# Side-chain changes in a nanobody designed against ferredoxin

A loop cysteine marks the site studied here on ferredoxin, a small electron-transfer protein. Around it lies a mostly nonpolar surface rich in alanine.

Target sequence: MAGENLTGQQAISEQAQQSAKKYQILHDRPNCIGCAACAAVAPDFWTMHEDGKSDIVGCKKRDDEWEELDIEEKDFQVNKEAADSCPVNVIHIVNKETGEKII

Starting nanobody sequence: QWQLVESGGGLVQAGGSLRLSCTASGFTVSEANSGWYRQTAGNEREWVAFILIDGKTYYADSVEGRFTISRDNAKNTVYLQMNSLKPEDTAVYYCAAIDVGRGLRPAKIYWGQGTPVTVSS

Predicted complex (target, then binder):
Amino acid sequence: MAGENLTGQQAISEQAQQSAKKYQILHDRPNCIGCAACAAVAPDFWTMHEDGKSDIVGCKKRDDEWEELDIEEKDFQVNKEAADSCPVNVIHIVNKETGEKII
Amino acid sequence: QWQLVESGGGLVQAGGSLRLSCTASGFTVSEANSGWYRQTAGNEREWVAFILIDGKTYYADSVEGRFTISRDNAKNTVYLQMNSLKPEDTAVYYCAAIDVGRGLRPAKIYWGQGTPVTVSS
């Protein structure tokens, strides 16, 4: 009985945490041109690195140099604006629940 | 303080041309990334053309080959030459300048007030 309750509590907590981060930002950093529009539009999520390209704050960097960050729904719109401002369209947003590529 | 003033918008027939101007004050255009965005009613602002500090230019697919962005440092002005205009180019055009940031100064974008362009068929 205690084990079943603990297992159910752990599963619910993990599911709730995954559910809260509905979107993933992807950054094709190798093709970033350094215009800085994203960092200007969404400074809480985007910062300029010393090499002249932008980074997602708090991201996971892949072996291919792409950057990933899972975000909550409340942070979707400001990152959509950052992606829309990108002159080379290297910022993408995916709905993690459906797999839909939004941009 | 950084300010941008657009001019040159108006009504033009399809196939025509317009040149938009964006005159800067409070900074030197050669030290900023600059560009043009456009917005139709009820839609989000979309980028159109960009010129970087080093002079490289980039264009949205929908305007490449028809629009040319350029910079005149002596007049502190960025231009958008729009040729072969189509009704779908109808929008309010906004100039933007981006301070890319240096040291502790973060990146910041500055907007003009917008200049309307109407392309009639």

Nothing here is measured: the complexes are predicted, and effects on binding are inferred from how their computed interfaces rate. Numbering runs sequentially along each chain, not by an antibody scheme.

In the starting model, the binder's CDR1 and CDR2 loops meet the target loop Ile33–Cys35, and CDR2 also reaches target Pro87 and Val88. CDR3 covers target Ala36, Ala37, Ala39 and Ala40. Every change is made in the binder, and each design is built on and compared with the working design, the best up to that point.

## 1. p.Tyr58Ala and p.Ile98Leu

Tyr58 in CDR2 rests against target Ile33 and Val88, while Ile98 in CDR3 covers target Ala36 and Ala37. Replacing both is predicted to diminish binding. The nanobody has no reliable placement, so new contacts cannot be read. Loss of the ring or the different branching of leucine could be responsible.

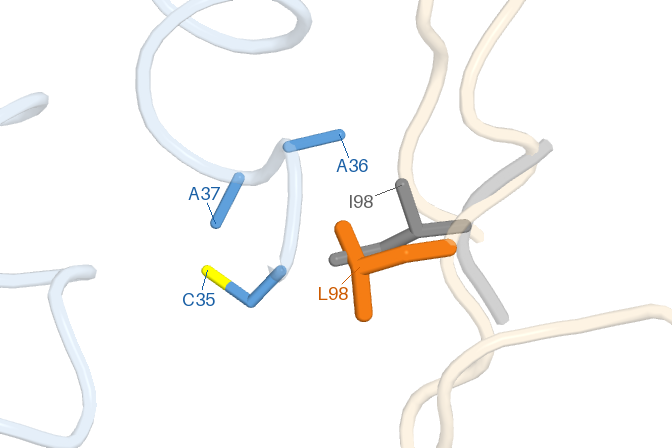
The p.Ile98Leu change, with the old side chain in gray, the new in orange, and target Cys35, Ala36 and Ala37 in blue. These views use one predicted model apiece and draw its polar contacts as dashes; some don't hold up in repeat predictions, and the text doesn't count them.

## 2. p.Asp99Ser and p.Ala107Pro

Within CDR3, Asp99 has no consistent target contact and Ala107 touches target Ala39 and Ala40. Predicted binding is stronger, and both changes enter the working design. Pro107 keeps those contacts and adds target Ala36 and Met48, while binder Val100 leaves Ala36. The proline ring plausibly fills more of this nonpolar patch and stiffens the loop. Ser99 makes no lasting contact, but removing a charge may also contribute.

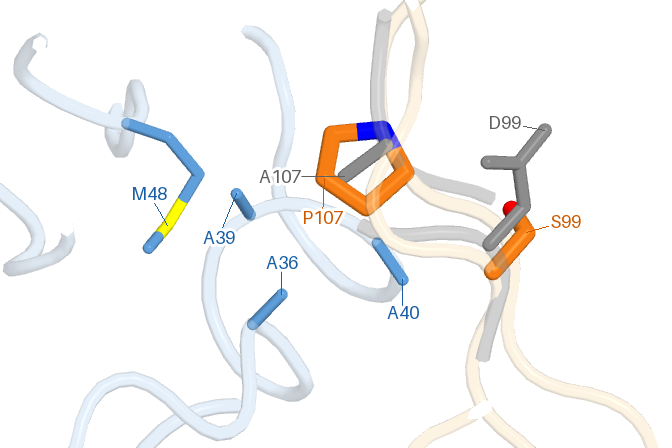
The p.Ala107Pro and p.Asp99Ser changes, with target Ala36, Ala39, Ala40 and Met48.

## 3. p.Leu52Asp, p.Ile98Asp and p.Ile109Trp

Leu52 in CDR2 lies against target Ile33 and Cys35. In CDR3, Ile98 meets target Ala36 and Ala37, and Ile109 meets Ala40. Predicted binding is far weaker, and no dependable complex emerges. Burying carboxylates against nonpolar groups is probably costly, and tryptophan may be too large, but these effects cannot be separated.

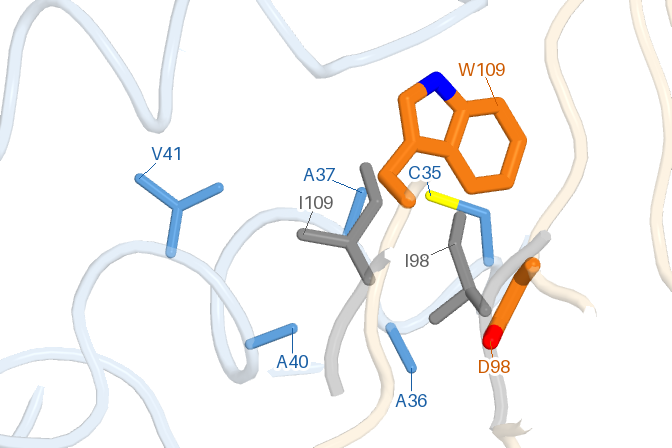
The p.Ile98Asp and p.Ile109Trp changes, with target Cys35, Ala36, Ala37, Ala40 and Val41.

## 4. p.Phe50Leu

Phe50 in CDR2 spans target Cys35 and Pro87. This single change is predicted to diminish binding sharply, leaving the nanobody's position uncertain. With the neighboring binder residues as they stand, the smaller leucine may be unable to bridge the two target loops.

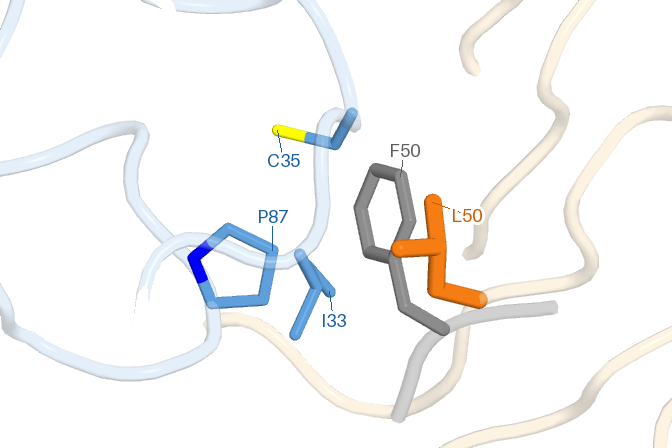
The p.Phe50Leu change, with target Ile33, Cys35 and Pro87.

## 5. p.Tyr58His and p.Lys108Gly

Tyr58 contacts target Ile33 and Val88, and Lys108 in CDR3 only grazes target Ala40. Predicted binding is essentially unchanged, so the working design stays.

His58 retains only Ile33, while Gly108 forms a backbone-to-backbone hydrogen bond with Ala40. Binder Pro107 trades target Ala36 and Ala39 for Pro43, binder Ile109 gains target Val41, and binder Leu52 loses Ile33. The gains and losses appear to cancel.

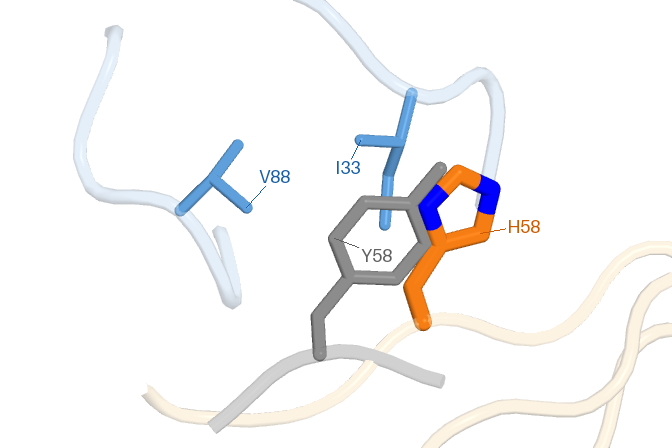
The p.Tyr58His change, with target Ile33 and Val88.

## 6. p.Phe50Met, p.Tyr58Arg and p.Ser99Phe

Phe50 sits on target Cys35 and Pro87, Tyr58 sits on Ile33 and Val88, and Ser99 has no regular partner. Together, the changes weaken predicted binding.

Met50 keeps the same partners, Arg58 loses Val88, and Phe99 brushes target Ala36. Binder Val100 takes over target Ala36 and Met48 from binder Pro107. Flexible chains may fit less snugly than the CDR2 rings they replace, although the CDR3 rearrangement could also matter.

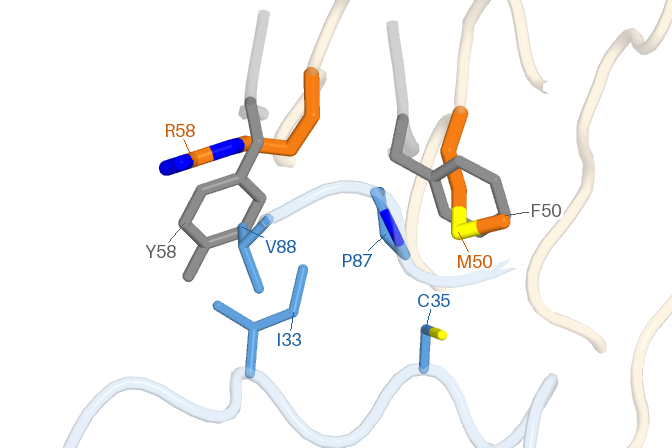
The p.Tyr58Arg and p.Phe50Met changes, with target Ile33, Cys35, Pro87 and Val88.

## 7. p.Asn33Pro

Asn33 in CDR1 hydrogen-bonds to the backbone of target Gly34 and Cys35 and also leans on Cys35. Predicted binding falls steeply, with no credible bound arrangement. Proline cannot donate hydrogen bonds and restricts the backbone, so it probably removes a polar anchor and may distort CDR1.

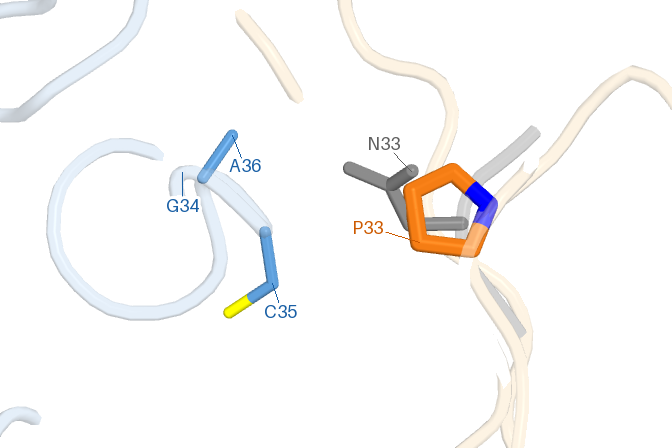
The p.Asn33Pro change, with target Gly34, Cys35 and Ala36.

## 8. p.Leu104Tyr, p.Pro107Ala and p.Lys108Ser

In CDR3, Leu104 has no stable contact, Pro107 covers target Ala36, Ala39, Ala40 and Met48, and Lys108 skims Ala40. The combination is predicted to diminish binding greatly, and the model cannot place the nanobody with confidence. Losing the proline's packing may contribute. However, the starting design docks with Ala107, so the reversion is unlikely to be the whole explanation.

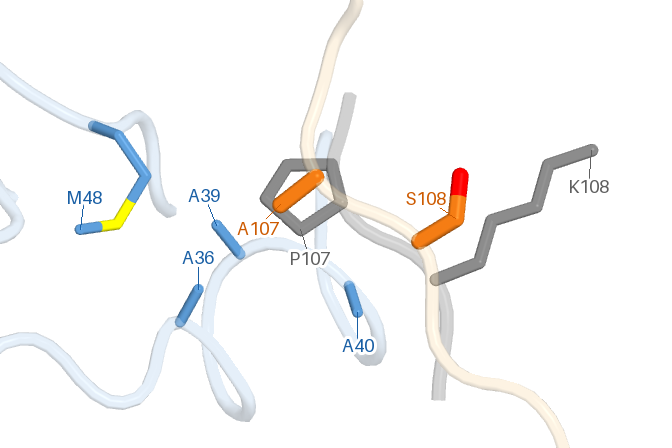
The p.Pro107Ala and p.Lys108Ser changes, with target Ala36, Ala39, Ala40 and Met48.

## 9. p.Asn33Phe, p.Ile98Val and p.Pro107Leu

Asn33 bonds to the target backbone at Gly34 and Cys35, while Ile98 and Pro107 share the alanine patch. Much weaker binding is predicted, without a trustworthy geometry. Phenylalanine cannot reproduce the asparagine's side-chain hydrogen bonds, a likely cost in view of design 7. The shorter valine and the loss of the proline ring may add to it.

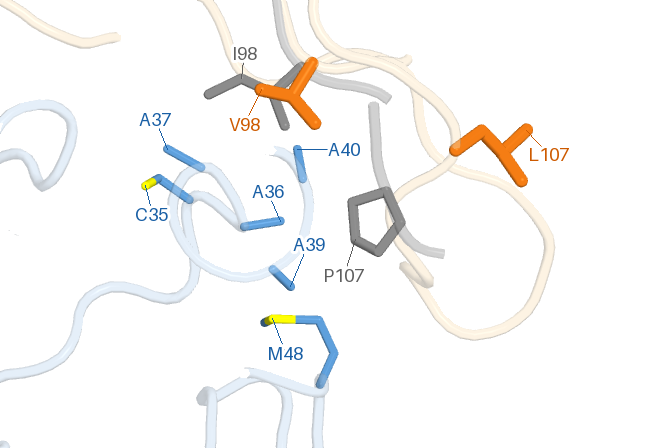
The p.Ile98Val and p.Pro107Leu changes laid onto the working design's pose, with target Cys35, Ala36, Ala37, Ala39, Ala40 and Met48.

## 10. p.Ala32Leu, p.Leu52His and p.Lys108Gly

Ala32 in CDR1 has no persistent contact, Leu52 touches target Ile33 and Cys35, and Lys108 just reaches target Ala40. Predicted binding is weaker.

The nanobody shifts, with His52 hydrogen-bonding to the backbone of target Gly34 and Gly108 to that of Ala40. Leu32 remains unengaged. Binder Phe50 loses target Pro87, binder Tyr58 loses Val88, and binder Pro107 exchanges Ala36 for Pro43. The new hydrogen bonds apparently do not repay the lost nonpolar packing.

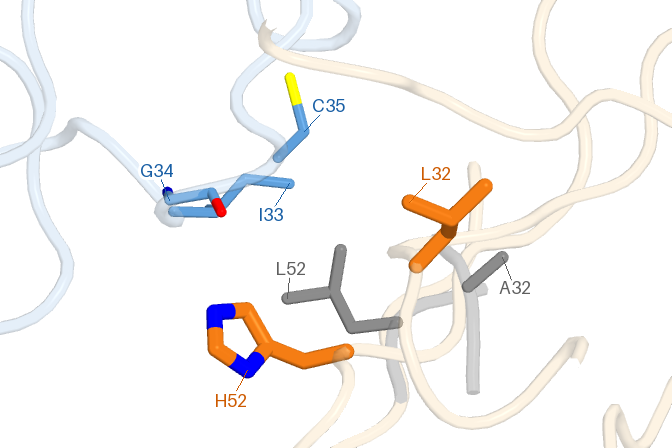
The p.Leu52His and p.Ala32Leu changes, with target Ile33, Gly34 and Cys35.

## 11. p.Asn33Ile and p.Pro107Glu

Asn33 holds the backbone of the target's Cys35 loop, and Pro107 lies over target Met48 and nearby alanines. These changes are predicted to diminish binding severely. No reliable complex is available to inspect, but both look mismatched: isoleucine removes a hydrogen-bonding amide, and glutamate brings charge to a nonpolar surface.

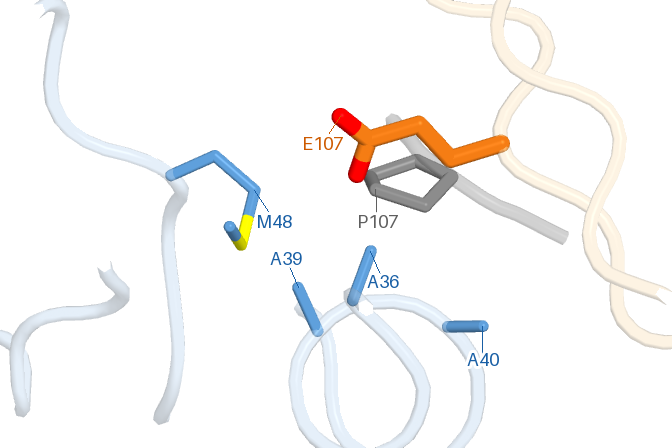
The p.Pro107Glu change laid onto the working design's pose, with target Ala36, Ala39, Ala40 and Met48.

## 12. p.Val100Ile

Val100 in CDR3 has no regular target contact in the working design. Predicted binding stays about level, and the change is not kept. Ile100 lightly brushes target Cys35 and Ala36. Binder Trp47 gains a hydrogen bond to the backbone of target Pro87 and binder Pro106 meets target Pro43, but binder Tyr58 loses Val88. In this orientation, the extra carbon seems to bury little surface.

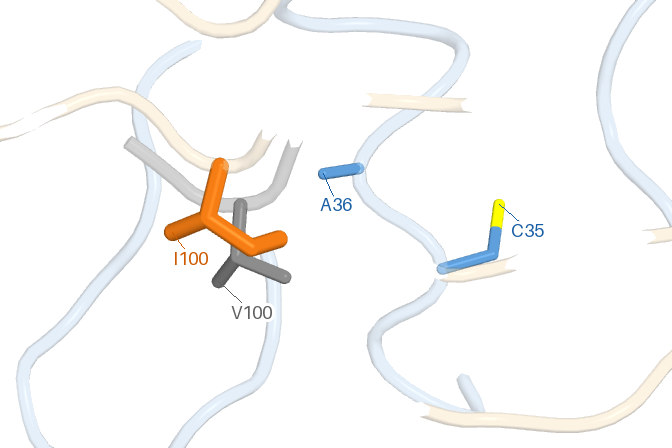
The p.Val100Ile change, with target Cys35 and Ala36.

## 13. p.Phe50Leu, p.Tyr58Phe and p.Lys108Gly

Phe50 contacts target Cys35 and Pro87, Tyr58 contacts Ile33 and Val88, and Lys108 grazes Ala40. The set is predicted to boost binding, and all three changes join the working design.

The nanobody repositions, with Leu50 on Cys35, Phe58 on Ile33, and the Gly108 backbone hydrogen-bonded to that of Ala40. Binder Pro107 gains target Pro43, binder Ile109 gains Val41, and framework Glu44 no longer sits near the like-charged target Asp84. Binder Asn33 and Leu52 lose their packing against Cys35 and Ile33, respectively.

Leu50 alone is strongly unfavorable in design 4, so its effect depends on context. Glycine's flexibility may permit an orientation that suits the smaller side chain, although designs 5 and 10 show that Gly108 does not guarantee a gain.

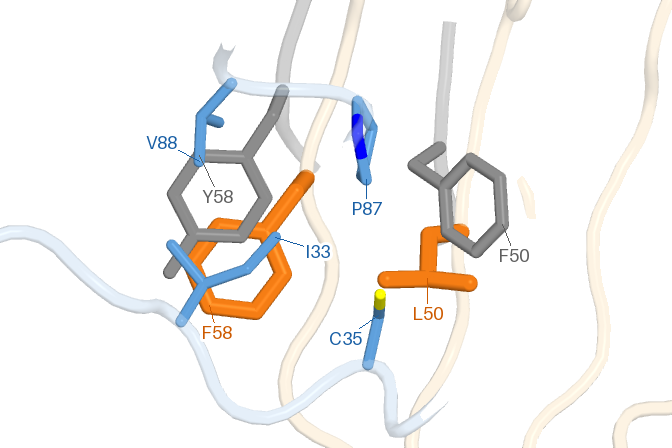
The p.Phe50Leu and p.Tyr58Phe changes, with target Ile33, Cys35, Pro87 and Val88.

## 14. p.Phe58His and p.Val100Ile

Phe58 rests on target Ile33, and Val100 now touches target Ala39. Predicted binding strengthens, and both changes are carried forward. His58 keeps Ile33, Ile100 reaches target Met48 as well as Ala39, and binder Ile98 gains target Cys35. In contrast to design 12, the longer side chain seems to have a nonpolar partner within reach, though a contribution from His58 cannot be excluded.

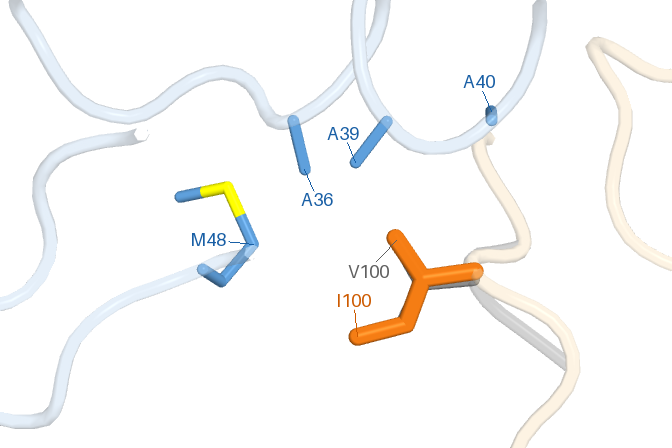
The p.Val100Ile change, with target Ala36, Ala39, Ala40 and Met48.

## 15. p.Ser99Gly and p.Ile100Arg

Ser99 makes marginal contact with target Ala40, while Ile100 lies against Ala39 and Met48. Binding is predicted to be far weaker. Gly99 still skims Ala40, Arg100 keeps Met48 but swaps Ala39 for Ala36, and binder Pro107 loses target Pro43. These modest differences do not explain so large a drop. Charge on a nonpolar patch and a looser loop are both plausible causes.

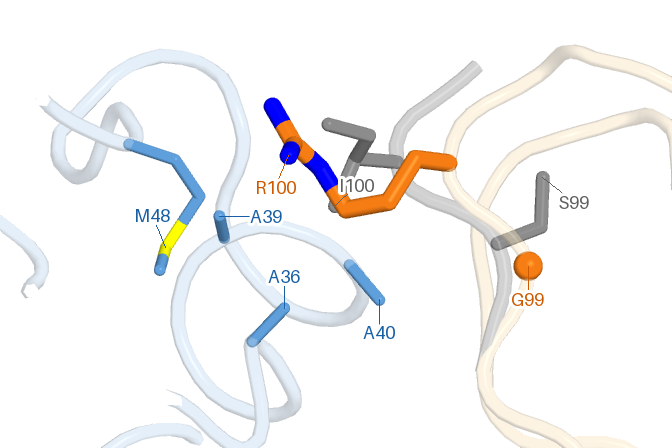
The p.Ile100Arg and p.Ser99Gly changes, with target Ala36, Ala39, Ala40 and Met48.

## 16. p.Arg105Leu

Arg105 in CDR3 makes no sustained contact with the target. Its replacement is predicted to boost binding and is kept. Leu105 is equally unengaged, while binder Ile98 loses target Cys35 and binder Pro107 loses Ala40 and Pro43. The contacts do not account for the gain, which may reflect an indirect effect on loop shape.

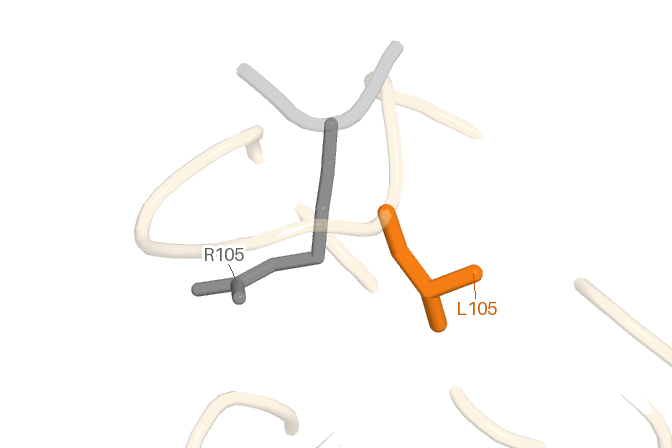
The p.Arg105Leu change, with no target residue near enough to be drawn.

## The best design and what the predictions favor

Design 16 is the best overall, with a confidently modelled interface and far stronger predicted binding than the start. It carries p.Phe50Leu, p.Tyr58His, p.Asp99Ser, p.Val100Ile, p.Arg105Leu, p.Ala107Pro and p.Lys108Gly.

Final nanobody sequence: QWQLVESGGGLVQAGGSLRLSCTASGFTVSEANSGWYRQTAGNEREWVALILIDGKTHYADSVEGRFTISRDNAKNTVYLQMNSLKPEDTAVYYCAAISIGRGLLPPGIYWGQGTPVTVSS

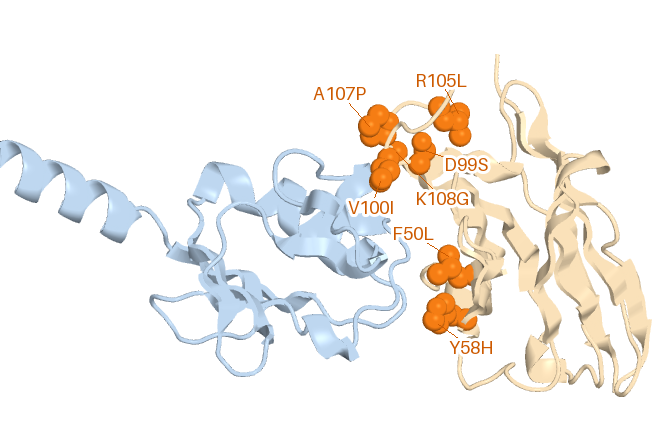
The whole final complex, with the target in pale blue, the binder in pale orange, and side chains that differ from the start as orange spheres.

The predictions favor nonpolar packing anchored by hydrogen bonds to the target's backbone. Binder Asn33 offers a small polar side chain to target Gly34 and Cys35, and binder Gly108 pairs its backbone with that of target Ala40.

Around the cysteine, binder Trp47 covers target Ile33 and Pro87, Leu50 covers Ile33 and Cys35, and the His58 ring meets Ile33. The alanine-rich helix suits branched aliphatic side chains: binder Ile98 on target Ala36 and Ala37, Ile100 on Ala39 and Met48, and Ile109 on Ala37 and Val41. Ser99, Leu105 and Pro107 may help by shaping CDR3. Leu50 and Ile100 are favored only in combination with other changes.

The predictions argue against replacing binder Asn33, against charged residues at binder positions 52, 98, 100 and 107, and against giving up nonpolar packing merely to add a hydrogen bond. The last two cautions rest on designs with several changes, so they are less certain for any single position.